The starting design was a 93-residue minibinder directed against a monooxygenase from Actinomycetes; the target sequence may represent a single domain of the enzyme.

Target sequence: MTVTVLMDIPLRADTADVDAAFLHDLPATAGFPGNELTEVLSDESRPGTLTLLTRWASGAAYDEYVAWRRTPEGATRLPDIAAGPPSVRRFSSRLSFDET

Starting design: HLTDEETLRELRETLRENIATAEALNRAFEALGGSGPPRIRPRLPRLYRQIQREVAKFYDPGTPLDEKALIVAYIGALVQVFDNKLKELIASR

Folding the sequences together gives this model.
Amino acid sequence: MTVTVLMDIPLRADTADVDAAFLHDLPATAGFPGNELTEVLSDESRPGTLTLLTRWASGAAYDEYVAWRRTPEGATRLPDIAAGPPSVRRFSSRLSFDET
Amino acid sequence: HLTDEETLRELRETLRENIATAEALNRAFEALGGSGPPRIRPRLPRLYRQIQREVAKFYDPGTPLDEKALIVAYIGALVQVFDNKLKELIASR
């Protein structure tokens, strides 16, 4: 069963560092076994927040990714860009109509 | 001390290397002959098309130098993801 995860990231004021941080970190996310989609979204209702959207082949694939990020090798530049702790919501797919 | 002209030259060279790698990876993908898991296999053509779209943005005359630098970094990231997903596809066969 696929899992979708939304991570809302409150940003510090310097948006130039944001793209560099994501380009440093997110290739490992997008390339991680079981990752099916990785996208950074601008929240049009909250200009100071970005949402990282990921989709995973299974909850186990996502759990392995999270565990890897908690090791020194998986550490991110998120503390450099975030104004505070991100919020994470995890969803199971219920109905899907388009796979492209 | 790099000028804008020297910076653009270096970006074009990195871009050529990334394009060559992407083309080699895509040939390896096509050589697999359509086998592999349905959740992984369709992503590789989409990644390749995305790389091609970003290359076109690089050559757009309206794209400023600082955006060209970001585009080249982004293409490199996409190539890395393509490579990793191709490996995952091969491992799952």

All structures and binding outcomes described here are computed predictions, with no experimental measurements behind them.

Helix 3 of the binder ran along a helical stretch of the target and the loop that follows it. Binder L70 lay against target D19 and L23, Y74 against target L23, A77 against target P27, and V81 against target P27 and A30. Binder N84 and K85 both rested on target G31, and K85 also hydrogen-bonded to the backbone of target F32 and N35. Binder E88 packed against target P33 and hydrogen-bonded to the backbone of target G34. From binder helix 2, R39 and R43 both contacted target E36, with R39 forming a salt bridge to it and R43 hydrogen-bonding to the backbone of target N35 and E36. Each change was made to the best design so far, called the baseline.

## Design 1: E88Y

With E88Y, predicted binding suffered. The tyrosine, on binder helix 3, still lay against target P33 but lacked the glutamate's hydrogen bond to the target G34 backbone. Binder K85 lost its contacts with target G31 and F32, binder R43 lost its bond to the target N35 backbone, and binder R39 and R43 came near the like-charged target R55. The bulky ring may have shifted the binder along the loop. E88 was retained.

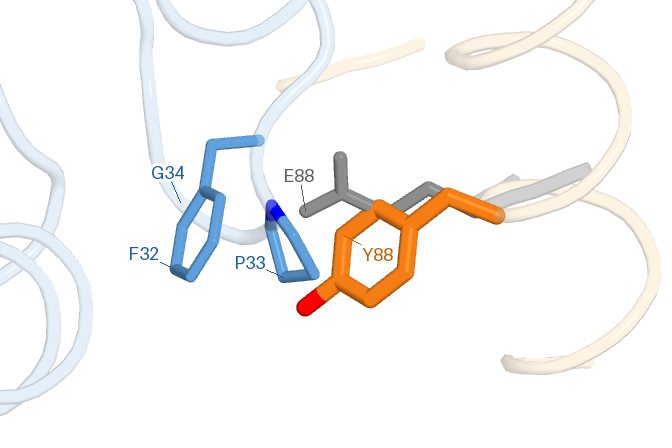
E88Y beside target F32, P33 and G34, with the old side chain in gray, the new one in orange and target residues in blue. Dashes in these pictures mark polar contacts in a single prediction; the text goes by what most predictions agree on, which may be fewer bonds.

## Design 2: T14K

Adding T14K to the binder was predicted to make little difference to binding. Position 14 lies on binder helix 1, and neither threonine nor lysine made a lasting contact with the target, so the new positive charge apparently had no partner there. The baseline was unchanged.

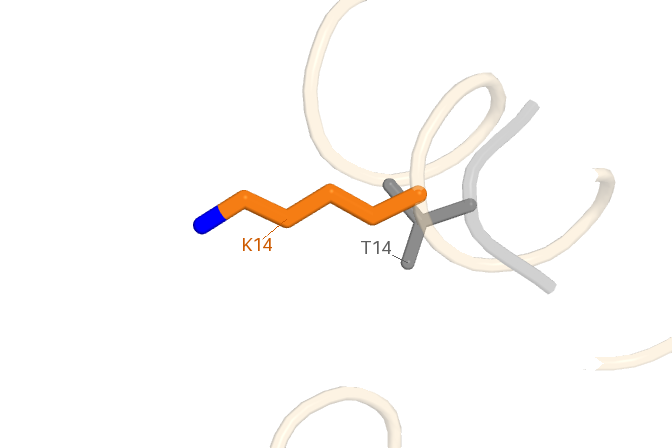
T14K on the binder, with no target residue near enough to be drawn.

## Design 3: A77L

The A77L variant was predicted to associate far less readily than the baseline. The alanine on binder helix 3 had sat against target P27, whereas the leucine variant could not be placed reliably on the target. A likely explanation is that the helices approach too closely here to admit a much larger side chain. Alanine was kept.

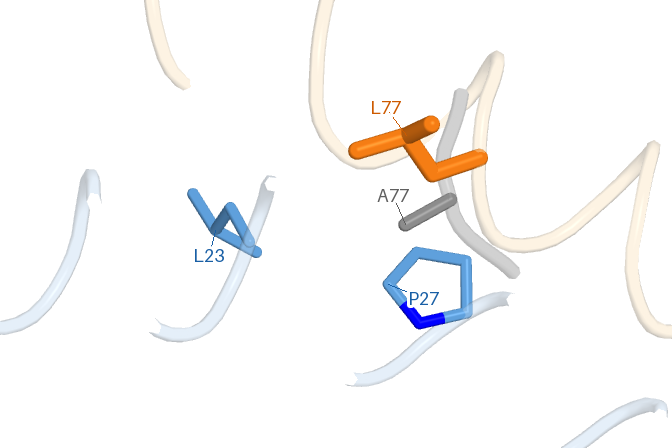
A77L with target L23 and P27.

## Design 4: P42E

As for P42E, the modelled binder ended up binding better. The proline on binder helix 2 had made no stable target contact, and the glutamate only grazed target T100. Elsewhere, binder Q80 came to rest against target P27. Proline lacks the backbone NH used in helical hydrogen bonding, so its removal may have steadied the helix that presents R39 and R43. P42E was carried forward.

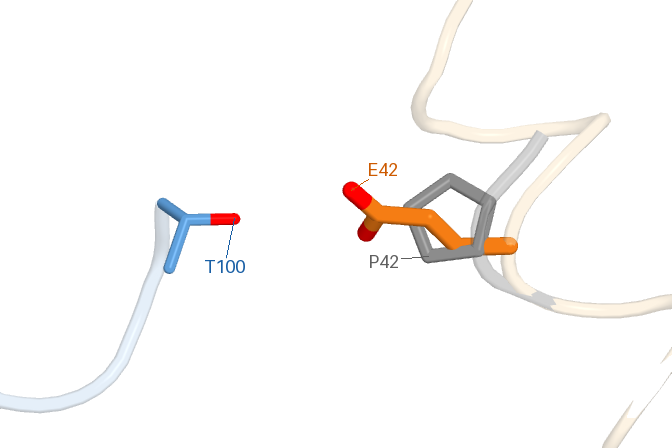
P42E with target T100.

## Design 5: P45I

With P45I, the binder was predicted to hold the target more tightly. Neither residue at this helix 2 position was in sustained contact with the target, so the contacts did not explain the gain. Replacing another proline may have made the helix more regular. P45I joined P42E in the baseline.

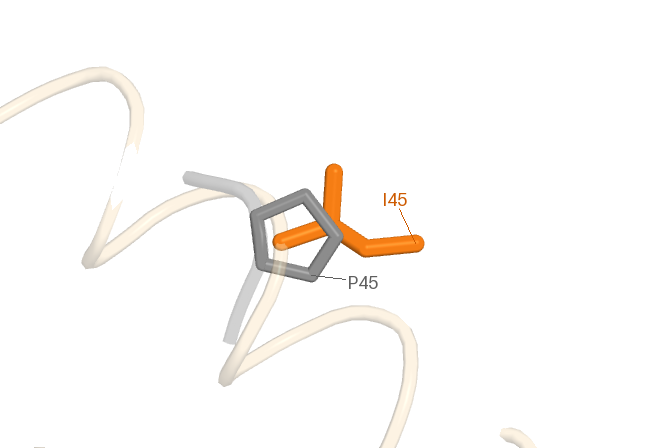
P45I on the binder, with no target residue within drawing range.

## Design 6: E88I

In the case of E88I, computed binding suffered badly. The glutamate had contacted target P33 and the backbone of target G34, but with isoleucine no dependable binding arrangement emerged. An isoleucine side chain cannot accept a hydrogen bond, and its branched shape may also fit poorly against the loop. The change was discarded.

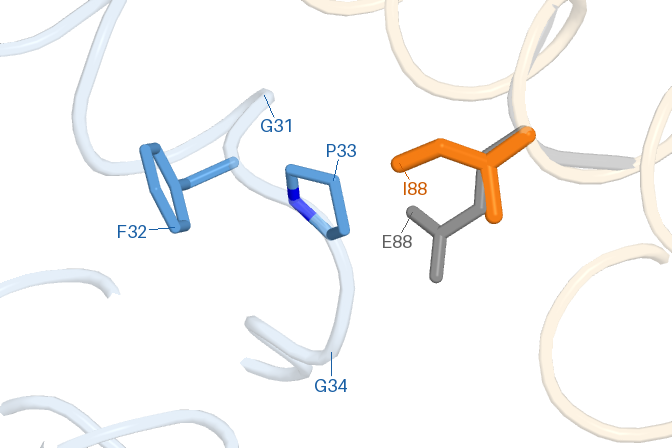
E88I, laid onto the earlier design's pose, with target G31, F32, P33 and G34.

## Design 7: A77M

Introducing A77M was predicted to make binding much weaker. In the baseline, binder A77 only brushed target L23 and P27. Methionine packed against target P27, but binder N84 lost contact with target G31, and binder R39 moved against target T100 and near the positive target R55. As with leucine, the extra volume may have wedged the surfaces apart, in this case despite a flexible side chain. A77 stayed.

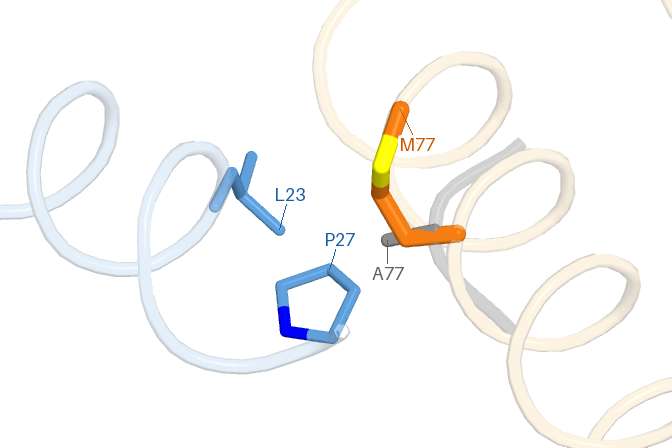
A77M with target L23 and P27.

## Design 8: Q80T

The Q80T variant was modelled as associating about as readily as the baseline. Glutamine and threonine at this position on binder helix 3 both lay against target P27, suggesting that the shorter side chain was enough to supply the contact. Q80 was retained.

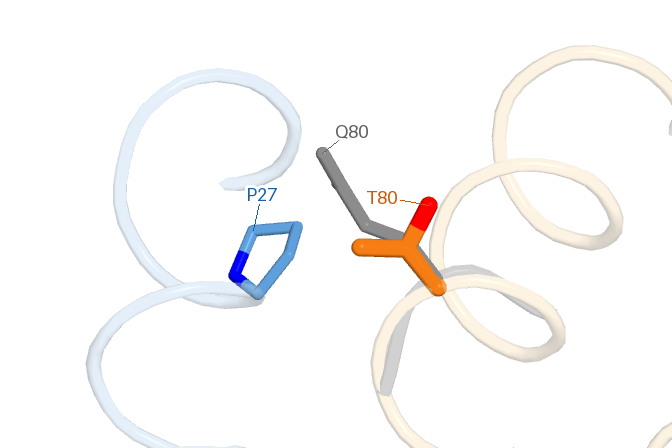
Q80T with target P27.

## Design 9: E42Q

As for E42Q, predicted binding ended up about where it had been. Glutamine gave up the glutamate's marginal contact with target T100, while binder R39 settled against that residue. Since removing the charge had little effect, the earlier gain at position 42 probably came from losing proline. E42 remained in the baseline.

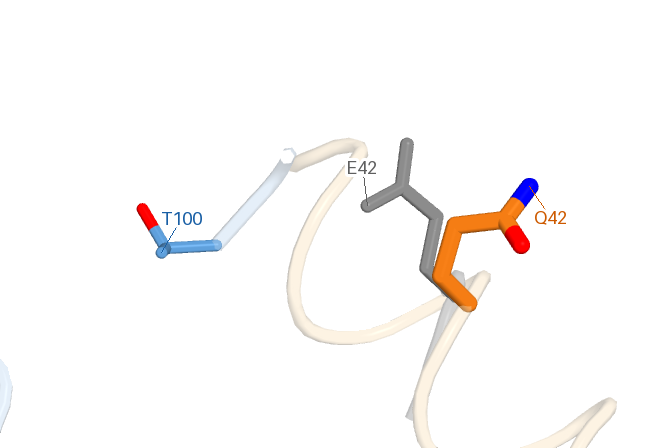
E42Q with target T100.

## Design 10: R43Y

With R43Y, the binder was predicted to engage the target much as before. The arginine on helix 2 had hydrogen-bonded to the backbone of target A30, N35 and E36 and to the N35 side chain, and had packed against E36. Tyrosine lost the backbone bonds, kept the side-chain bond and lay across target N35, E36 and L37.

In addition, binder R46 bonded to the target E36 backbone, binder R39 met target T100, and binder E42 approached the like-charged target D98. Gains and losses appeared to cancel, and R43 was kept.

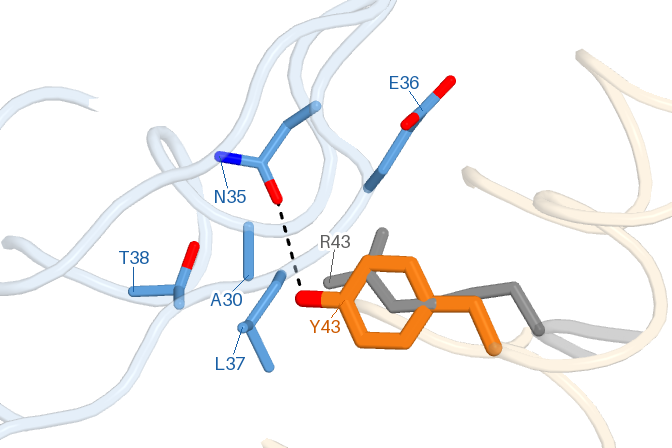
R43Y with target A30, N35, E36, L37 and T38.

## Design 11: P37D

In the case of P37D, computed binding was essentially unaffected. Neither residue made a persistent target contact. Unlike the prolines replaced earlier, binder P37 sits in a loop, where there was presumably no helical strain to relieve. The change was not adopted.

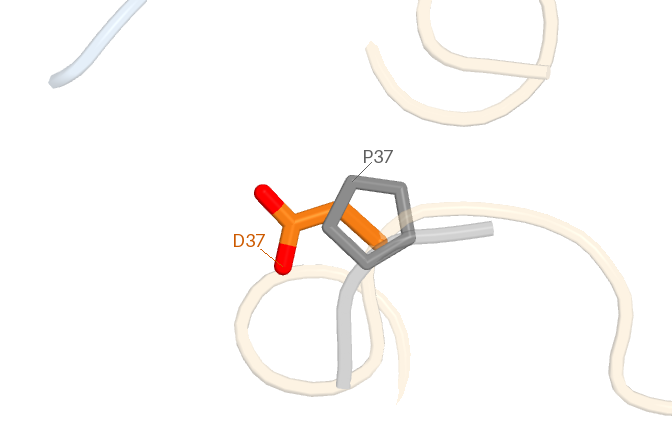
P37D on the binder, with no target residue close enough to appear.

## Design 12: K85H

Adding K85H to the binder was predicted to weaken binding. Histidine at this helix 3 position still rested on target G31, but it hydrogen-bonded to the backbone of target A30, whereas lysine had bonded to that of target F32 and N35. Lysine's long chain and charged tip suit backbone carbonyls in a loop, and histidine was probably too short and rigid to reach the same ones. K85 was retained.

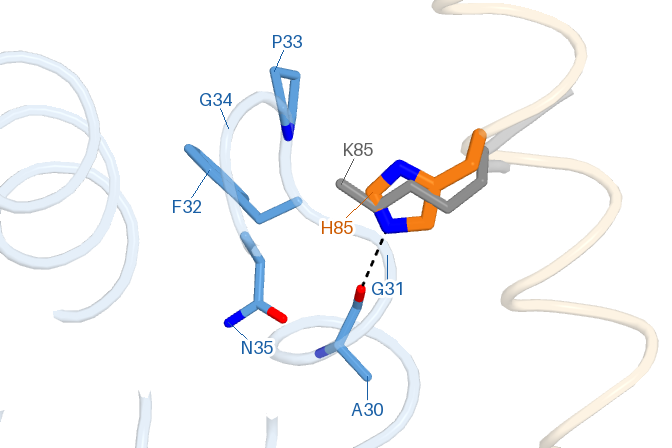
K85H with target residues A30 through N35.

## Design 13: V81R

The V81R variant was computed to associate far less readily than the baseline. The valine on binder helix 3 had fitted against target P27 and A30, and the arginine variant had no trustworthy placement on the target. This small nonpolar patch probably offered neither room for a long side chain nor compensation for burying a charge. Valine was kept.

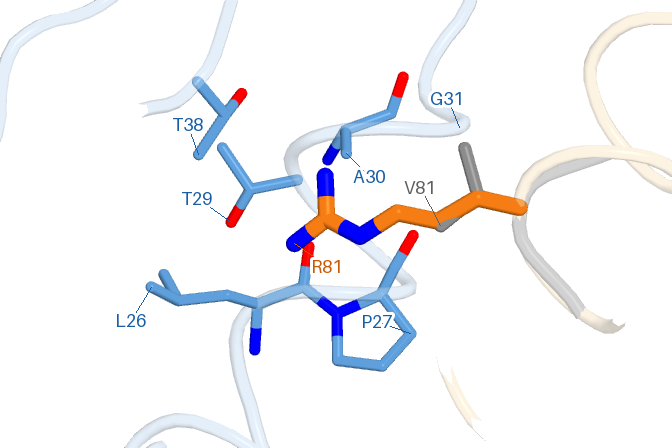
V81R, laid onto the earlier design's pose, with target L26, P27, T29, A30, G31 and T38.

## Design 14: N84M

As for N84M, the binder ended up with better predicted binding. Both residues at this helix 3 position packed against target G31, so the gain involved no new partner. Glycine has no side chain and leaves the backbone accessible, and flexible, nonpolar methionine may cover that surface better than asparagine, whose amide is costly to remove from water. N84M was carried forward with P42E and P45I.

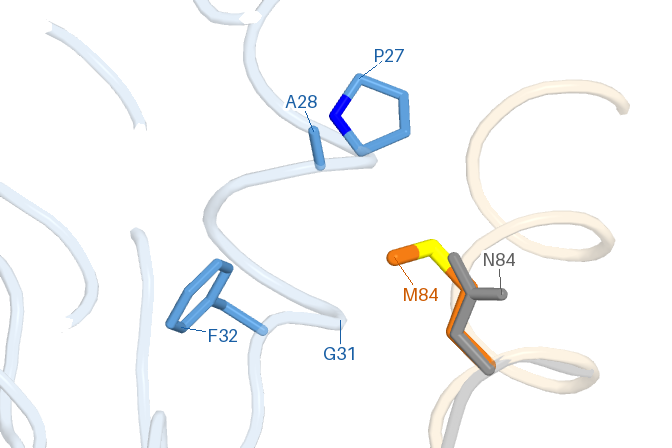
N84M with target P27, A28, G31 and F32.

## Design 15: K85F

With K85F, the binder was predicted to hold the target far less tightly. Phenylalanine lay against target A30 and G31 but could not replace the lysine's hydrogen bonds to the backbone of target F32 and N35. Binder E88 also lost its contacts with target P33 and G34, suggesting that the ring disturbed the attachment to the whole loop. The baseline was unchanged.

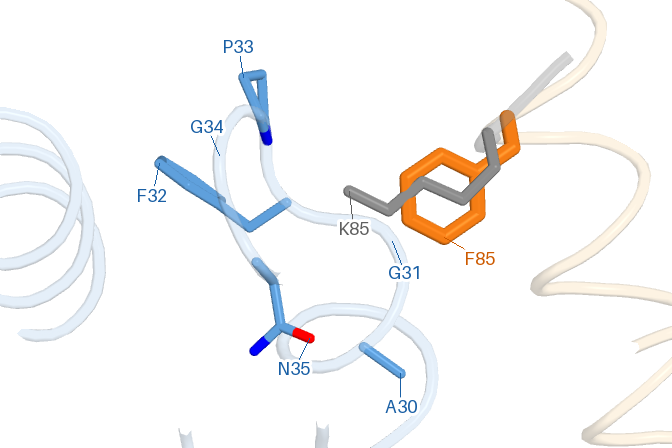
K85F with target residues A30 through N35.

## Design 16: V81L

In the case of V81L, modelled binding fell sharply. Leucine kept the valine's contact with target A30 but lost the one with target P27, and new packing of binder R39 against target E36 did not make up for the change. Because leucine is also nonpolar and only slightly larger, the position appeared to depend on valine's particular size and shape. V81 stayed.

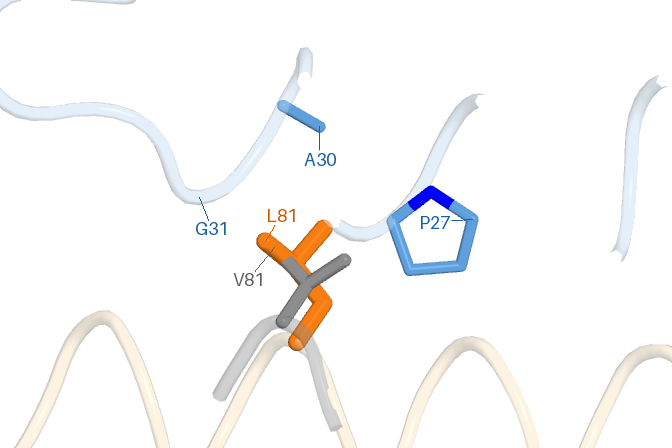
V81L with target P27, A30 and G31.

## Design 17: E88M

Introducing E88M was predicted to make binding weaker. Methionine preserved the packing against target P33 but not the hydrogen bond to the target G34 backbone, while binder K85 gained a bond to the target A30 backbone. Together with the tyrosine and isoleucine results, this suggested that nonpolar bulk could not stand in for the carboxylate. E88 was retained.

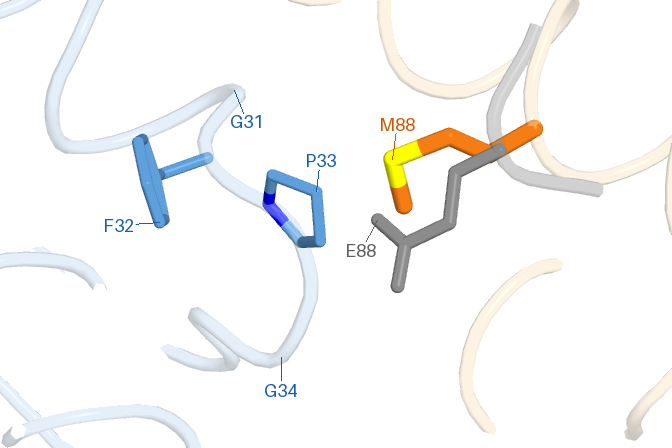
E88M with target G31, F32, P33 and G34.

## Design 18: E42R

The E42R variant was predicted to associate about as readily as the baseline. Binder E42 had no lasting target contact in this baseline, and arginine only skimmed target E99 and T100. Negative, neutral and positive side chains had thus performed similarly here, supporting the inference that the absence of proline was what mattered. E42 was kept.

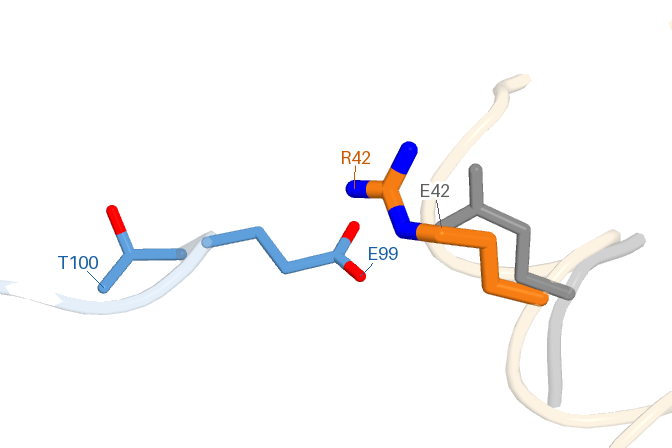
E42R with target E99 and T100.

## Design 19: K85Y

As for K85Y, the modelled binder ended up binding far worse. Tyrosine packed against target A30 and G31 and hydrogen-bonded to the A30 backbone, but the lysine's bonds to target F32 and N35 were gone. As with phenylalanine, binder E88 came away from target P33 and G34, so a hydroxyl on the ring apparently could not rescue the fit. The change was discarded.

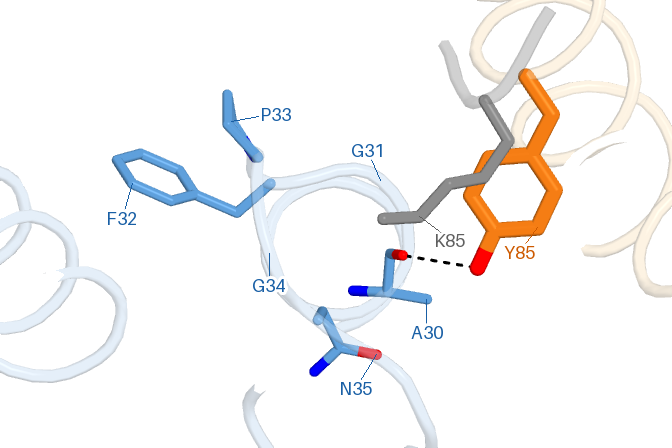
K85Y with target residues A30 through N35.

## The final design

The best design overall combined P42E, P45I and N84M. It was predicted to bind far better than the starting design, and its interface was modelled with confidence.

Final sequence: HLTDEETLRELRETLRENIATAEALNRAFEALGGSGPPRIRERLIRLYRQIQREVAKFYDPGTPLDEKALIVAYIGALVQVFDMKLKELIASR

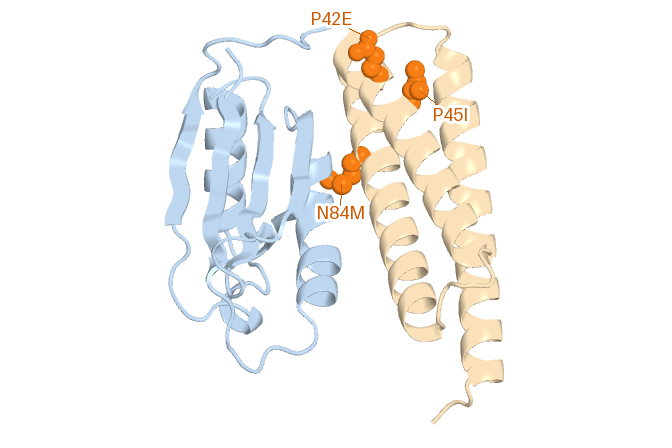
The whole final complex, with the target in pale blue, the binder in pale orange and the side chains that differ from the start as orange spheres.

## What the target wants from a binder

The predictions favored a close fit of binder helix 3 against target P27, A30 and G31. This called for a small alanine at binder position 77, a compact valine at 81, and methionine over asparagine at 84. At the target loop from F32 to N35, they favored side chains that hydrogen-bond to its backbone, namely lysine at binder position 85 and glutamate at 88. Binder L70 and Y74 contacted target D19 and L23, respectively, and binder R39 formed a salt bridge with target E36, but these positions were never varied.

On binder helix 2, the predictions favored replacing the prolines at 42 and 45, probably for the sake of the helix itself, and charge at 42 mattered little. Binder position 43 accepted arginine or tyrosine, and 80 accepted glutamine or threonine. The changes to avoid in the binder were larger side chains at 77 or 81, rings at 85, and aromatic or nonpolar replacements at 88.